Client: My eye goes to a phenylalanine on a loop beside the helices of this site. The target is an AraC/XylS-type helix-turn-helix protein from Acidobacteriota.

Target sequence: MDRRIQIVRSKIESNPAVEFSELAAMVNLSESRLRHLFKKETGTTYKHYLREVRLRRAEVMLRKTFLSVKEIANSVGLNAMSHFVRDFKKVYGVSPTVFRLRNGVARNRGRNKKNGT

Starting binder: EEEEEEEEDSEEEFAAFIAELRRLKRRNFQLNEEFLASMGPEERAAYLRRYNALLKEGIEEYRAAQ

Here is the predicted structure of the unmutated complex.
């Protein structure tokens, strides 16, 4: 895999809210060339990959924190709430709030003790 | 009429969503009964306010996605 794409994927994983123009500049490519190289090397579009990373991070934050759904969406770069809810339901089968209530800190009594009362 | 059927389906879907939130609240409080009882009154009230804020946000999130 091209080292520039390895760098781009690593940056996305550490900060999924990163702008595409910043990624292109980081590896000295135009946005058009980065988009093409990304698909060539990974077999998927940058947009599809980014959406998957953002949803995975949101899922973890829903399970492990009390941050609001809006705060989580903004944190991972998903600024349109209706799109976030729709995409999350498509991947995880339930809304972000239902997912949190089933799997998150509000469900698990031990987590309240762990967080220091 | 088609509009009435669509509104009835939407109302049924919303009611099912609210019922699920209520079921999860009851389940979670049962799972945490001893923990909740061990809290002082102010701490318990703060926990309940946070929980209800999550439910309120869930309703807003549902409506925003419609």
């Amino acid at each position: 895999m091209d080292r520039r794409i390895q760098i781009v994927r690593s940056k996305i994983e550490s900060n999924p809210a990163v702008e595409f123009s910043e990624l292109a500049a980081m590896v000295n490519l135009s946005e058009s060339r980065l988009r093409h190289l990304f698909k060539k090397e990974t077999g998927t579009t940058y947009k599809h990959y980014l959406r998957e990373v953002r949803l995975r991070r949101a899922e973890v934050m829903l399970r492990k924190t009390f941050l609001s759904v809006k705060e989580i969406a903004n944190s991972v770069g998903l600024n349109a709430m209706s799109h976030f809810v729709r995409d999350f339901k498509k991947v995880y089968g339930v809304s972000p709030t239902v997912f949190r209530l089933r799997n998150g800190v509000a469900r698990n009594r031990g987590r309240n003790k762990k967080n220091g009362t | 009429e088609e509009e009435e059927e669509e509104e009835e389906d939407s109302e049924e879907e919303f009611a099912a969503f609210i019922a699920e939130l209520r079921r999860l609240k009851r389940r979670n409080f049962q799972l945490n009964e001893e923990f909740l009882a061990s809290m002082g009154p102010e701490e318990r009230a703060a926990y309940l306010r946070r929980y209800n804020a999550l439910l309120k946000e869930g309703i807003e999130e549902y409506r925003a996605a419609q």

Consultant: That is the target's Phe66, which lies against the second of the binder's two helices. All structures and outcomes here are predicted by models, and none has been measured.

Client: What about glutamine in place of Leu21 and phenylalanine in place of Leu31, both in binder helix 1?

Consultant: Predicted affinity is far lower, with no reliable pose. Leu21 only grazes the target's Thr97, Val98 and Leu101, and Leu31 its Arg107. Such faint contacts explain little, and neither edit can be singled out.

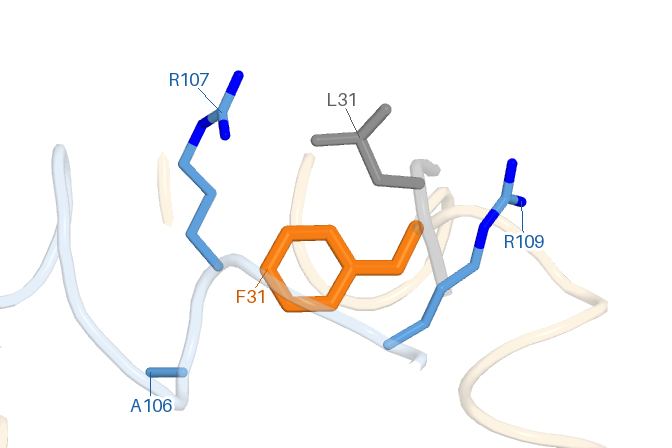
Phenylalanine in place of Leu31 near target Ala106, Arg107 and Arg109, with the old side chain gray, the new orange and the target blue. The close-ups each come from a single predicted structure, whose polar contacts are dashed; the text goes by what most predictions agree on, which may be fewer bonds.

Client: And arginine in place of Asn28 in helix 1, with alanine in place of Leu54 in helix 2?

Consultant: Predicted affinity is higher, so this mutant becomes the reference, the design that new edits build on. Asn28 hydrogen-bonds to the target's Leu101 backbone; the longer arginine rests against Leu101 and Gly104 and bonds to the Gly104 backbone. Alanine gives up leucine's contact with target Arg100. The whole pose shifts, so either edit could be responsible.

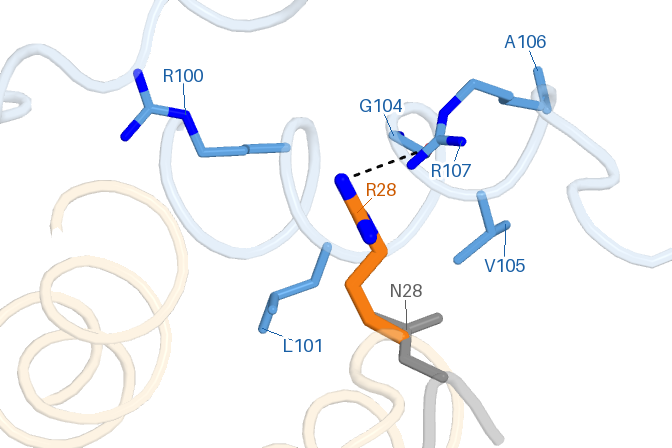
Arginine in place of Asn28, with target Leu101, Gly104 and Arg107.

Client: Glutamine in place of Glu61, in helix 2?

Consultant: This mutant has much lower predicted affinity and no credible placement. Glu61 nestles among the target's Val69, Val85 and Pro96, hydrogen-bonding to Ser95 and to both the side chain and backbone of Thr97. A carboxylate suits these donors at the start of a target helix. Glutamine is similar in size, so losing the charge and an acceptor oxygen probably matters.

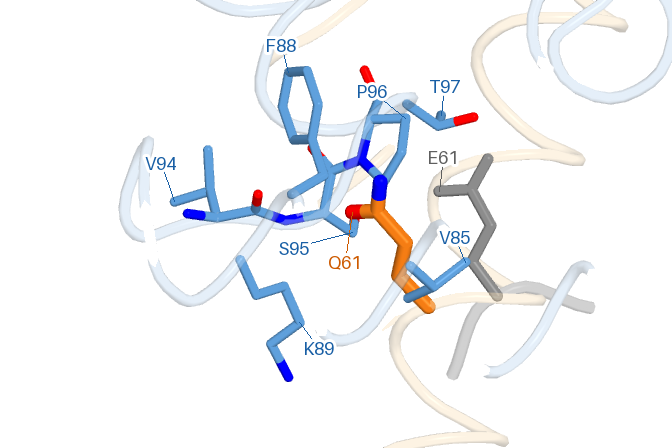
Glutamine in place of Glu61, with target Val85, Ser95, Pro96 and Thr97.

Client: Serine in place of Glu43 and lysine in place of Arg50, also in helix 2?

Consultant: Predicted affinity falls steeply, and the pose becomes uncertain. Glu43 merely brushes target Phe66, while Arg50 lies against it and hydrogen-bonds to its backbone. Lysine keeps the charge but lacks arginine's flat guanidinium group, which may matter, though the serine could also contribute.

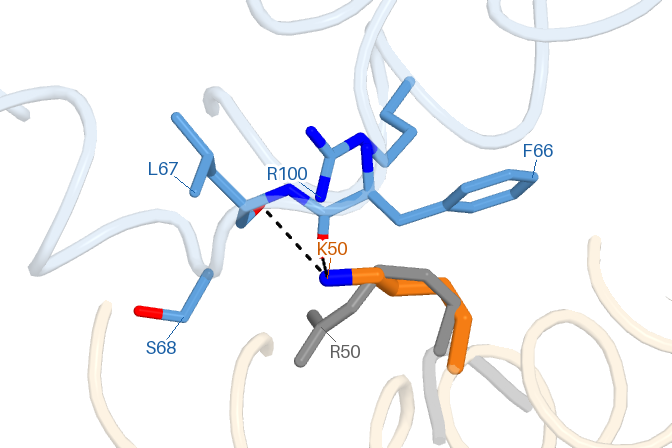
Lysine in place of Arg50, with target Phe66, Ser68 and Arg100.

Client: Tyrosine in place of Lys25 in helix 1, with lysine in place of Glu61?

Consultant: Predicted affinity is far lower, without a dependable pose. Lys25 hardly meets target Leu101. The likelier cause is Lys61, which offers a positive donor where the target's Ser95 and Thr97 had an acceptor, but the edits aren't separated.

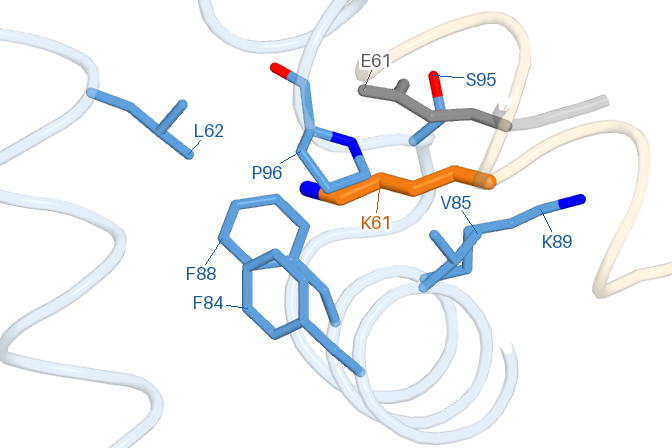
Lysine in place of Glu61, with target Val85, Lys89, Ser95 and Pro96.

Client: Glutamate in place of Leu31?

Consultant: That gives higher predicted affinity and a new reference. Leucine has no lasting target contact here, whereas glutamate forms a salt bridge with target Arg107, plausibly a good match for this arginine-rich stretch. The binder's Arg28 also gains a bond to the target's Val105 backbone, and Phe35 reaches target Ala106.

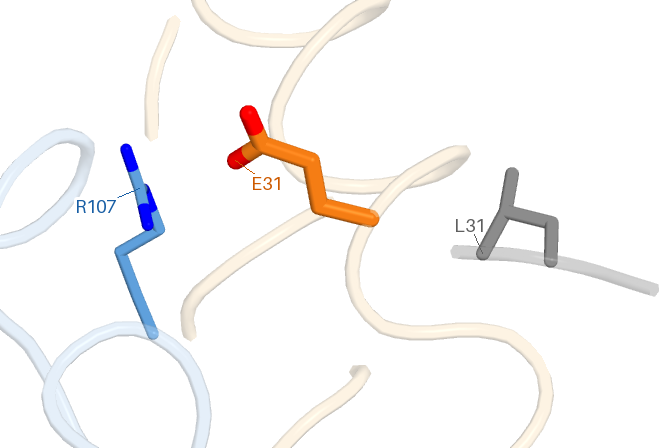
Glutamate in place of Leu31, with target Arg107.

Client: Aspartate in place of Glu43, together with valine in place of Glu61?

Consultant: Predicted affinity drops sharply, and no convincing pose emerges. Glu43 now leans on target Phe66, which a shorter aspartate might miss. Valine cannot make Glu61's side-chain hydrogen bonds to the target's Ser95 and Thr97. That fits the glutamine result, although both edits may count.

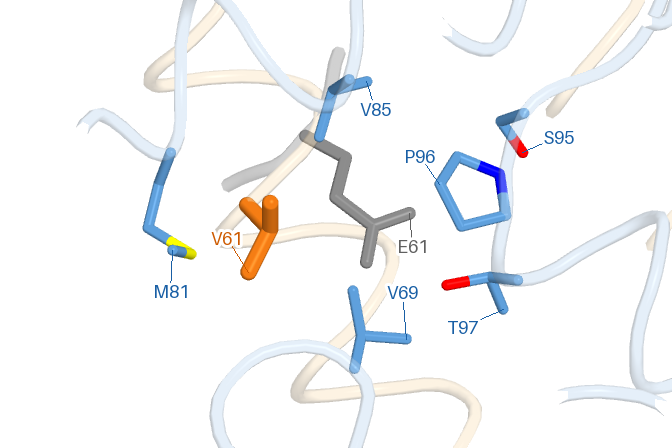
Valine in place of Glu61, with target Val69, Ser95, Pro96 and Thr97.

Client: Tyrosine in place of Arg50?

Consultant: Predicted affinity is lower. Tyrosine still touches the target's Phe66 and Arg100, but loses the Ser68 contact and the hydrogen bond to the Phe66 backbone. Those seem to be worth more than relieving the like-charge pairing of Arg50 with target Arg100.

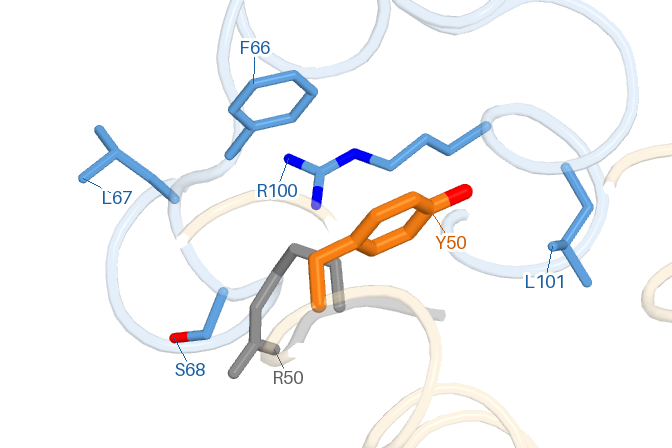
Tyrosine in place of Arg50, with target Phe66, Ser68 and Arg100.

Client: Tyrosine in place of Glu57 in helix 2, and isoleucine in place of Gln66 at the binder's tail?

Consultant: The pair has far lower predicted affinity and no trustworthy pose. Glu57 only skims the target's Ser68, Val69 and Thr97, and Gln66 its Arg86. A bulky ring might crowd the interface, but the contacts don't establish a cause.

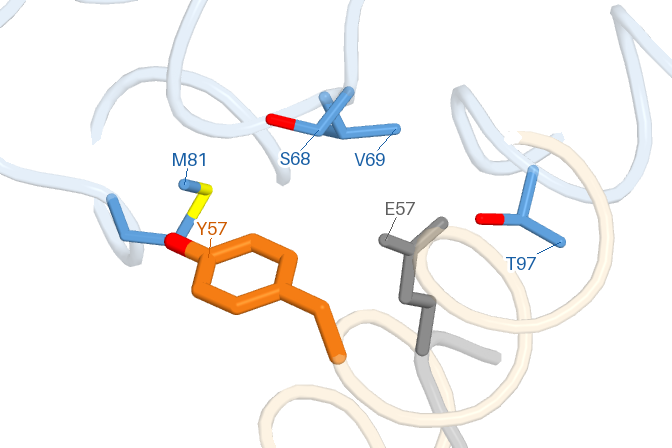
Tyrosine in place of Glu57, with target Ser68, Val69 and Thr97.

Client: Valine in place of Leu21 and glutamine in place of Arg28?

Consultant: Predicted affinity is much lower, with the placement unresolved. Arg28 bonds to the backbones of target Leu101 and Val105, and a shorter glutamine may not bridge them. Leu21 has little target contact, but valine is less favorable in helices and could also be responsible.

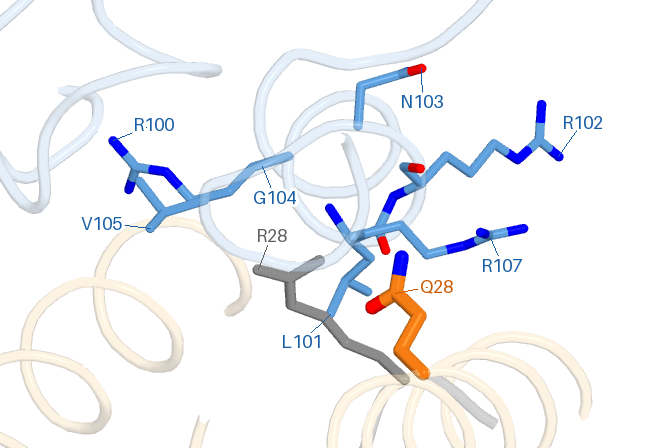
Glutamine in place of Arg28, with target Leu101, Gly104 and Val105.

Client: Leucine in place of both Ala64 and Ala65, at the end of helix 2?

Consultant: Predicted affinity rises, and both leucines join the reference. Ala64 touches target Ser82, and Leu64 adds Met81. Ala65 scarcely reaches the target's Val85, Arg86 and Lys89, whereas Leu65 sits against all three. The larger side chains probably bury more nonpolar surface, though their individual shares are unknown.

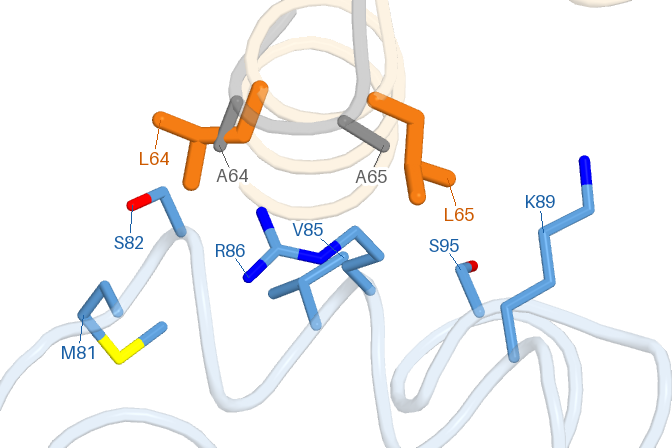
Leucine in place of Ala64 and Ala65, with target Met81, Ser82, Val85, Arg86 and Lys89.

Client: Serine in place of Glu31?

Consultant: Predicted affinity is far lower, and the pose is no longer reliable. Serine removes a negative charge near target Arg107. Yet Glu31 only grazes that residue in this reference, and earlier designs hold a pose with uncharged leucine here, so the contacts don't account for so large a loss.

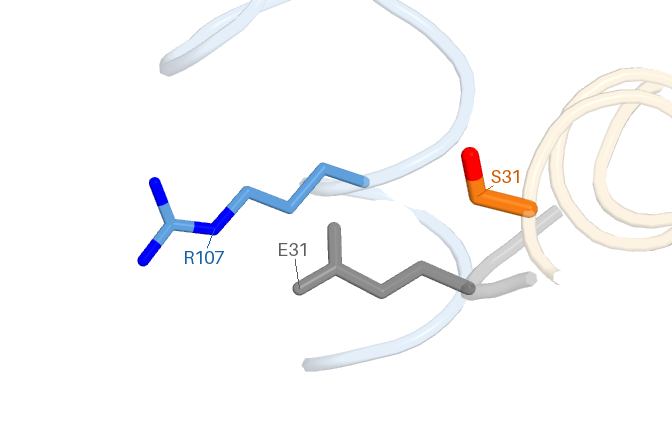
Serine in place of Glu31, with target Arg107.

Client: Tyrosine in place of Phe35, in helix 1?

Consultant: Predicted affinity is about the same, so the reference stays. Either ring lies against the target's Ala106 and Arg109. Tyrosine adds Val105, while the binder's Glu20 loses its salt bridge to target Arg102. The hydroxyl appears tolerated.

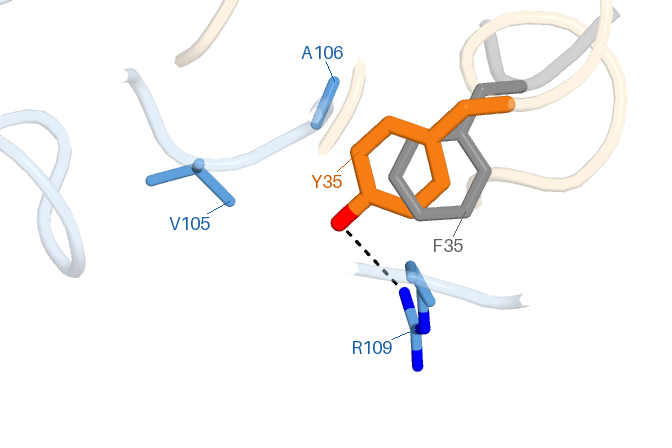
Tyrosine in place of Phe35, with target Val105, Ala106 and Arg109.

Client: Tyrosine in place of Glu20, in the same helix?

Consultant: This leaves predicted affinity essentially unchanged, and isn't kept. The salt bridge to target Arg102 gives way to ring contact with target Val98. Perhaps one offsets the other, or neither contributes much.

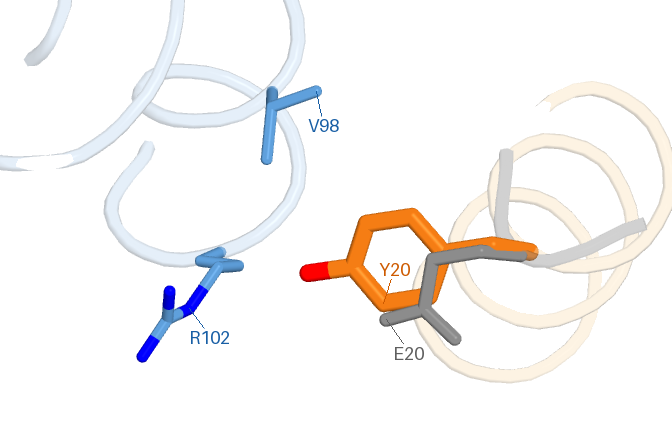
Tyrosine in place of Glu20, with target Val98 and Arg102.

Client: Glutamine in place of Glu57 and arginine in place of Glu60, in helix 2?

Consultant: Predicted affinity holds roughly level, and the reference stands. Gln57 settles against target Val69, which glutamate only brushes, and neither residue at position 60 steadily contacts the target. Helix 1 gains some contacts and loses others. These two negative charges look dispensable.

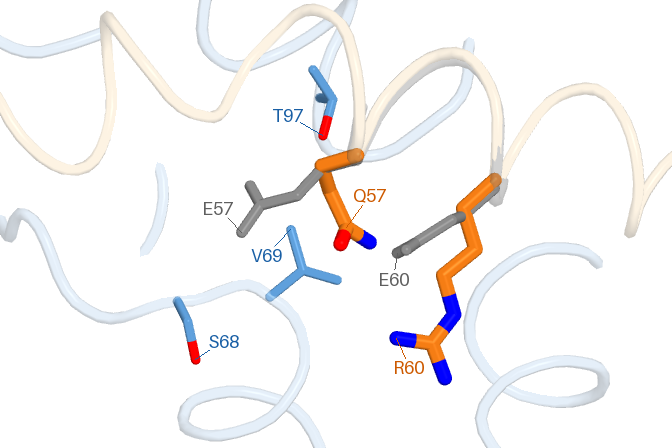
Glutamine in place of Glu57 and arginine in place of Glu60, with target Ser68, Val69 and Thr97.

Client: Arginine in place of Glu12, in helix 1?

Consultant: There is little change in predicted affinity, so Glu12 stays. Neither side chain engages the target, which probably explains why reversing the charge is tolerated.

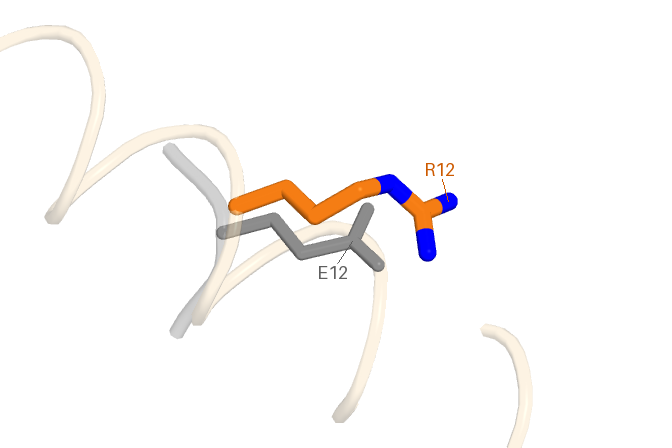
Arginine in place of Glu12, with no target residue close enough to draw.

Client: Tyrosine in place of Arg50, with glutamate in place of Tyr51 next to it?

Consultant: Predicted affinity is far lower. Tyr50 again loses the target's Ser68 and the bond to the Phe66 backbone. Position 51 has no steady target contact before or after. The drop exceeds that from Tyr50 alone, hinting that Tyr51 supports the binder's fold, though the reference differs between the two mutants.

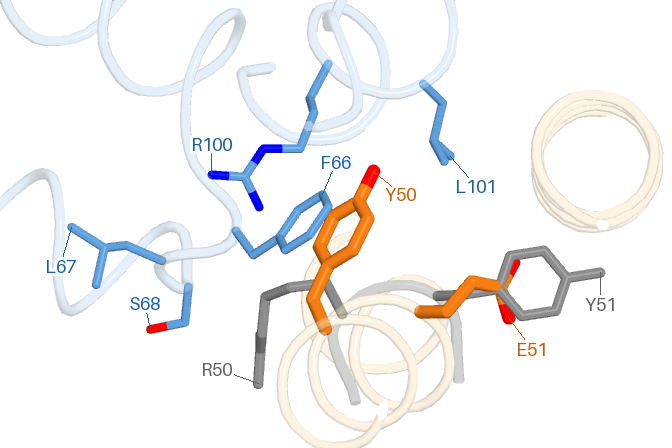
Tyrosine in place of Arg50 and glutamate in place of Tyr51, with target Phe66, Ser68 and Arg100.

Client: Which design is best overall?

Consultant: The reference carrying Arg28, Glu31, Ala54, Leu64 and Leu65. Its predicted affinity is far higher than the starting binder's, and its interface is modelled with confidence.

Final binder: EEEEEEEEDSEEEFAAFIAELRRLKRRRFQENEEFLASMGPEERAAYLRRYNAALKEGIEEYRLLQ

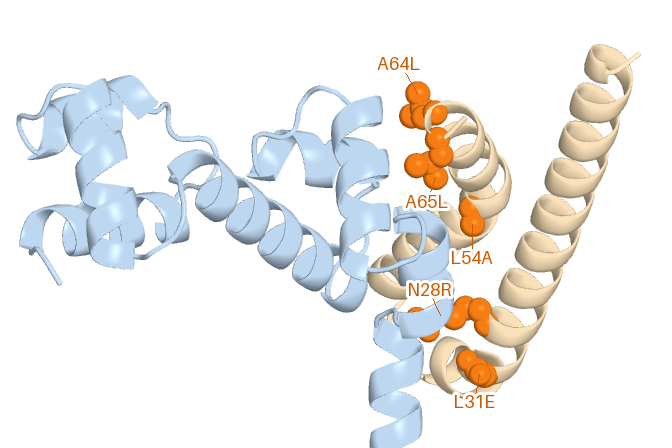
The final complex, with the target pale blue, the binder pale orange and side chains that differ from the start as orange spheres.

Client: So what does this target want from a binder?

Consultant: The predictions favor glutamate at binder position 61, accepting hydrogen bonds from the target's Ser95 and Thr97, and arginine at 50, holding the backbone of target Phe66. They favor leucines at 64 and 65 over the target's Met81 and Val85 patch. In helix 1, they favor glutamate at 31 near target Arg107, and arginine at 28 against target Leu101 and Gly104, though its gain comes paired with Ala54.

Positions 12, 20, 35 and 60 tolerate the edits tried. The predictions argue against replacing Glu61 or Arg50, and against serine at 31. They also suggest caution with Leu21, Glu43, Tyr51 and a bulky ring at 57, where the evidence comes only from paired edits.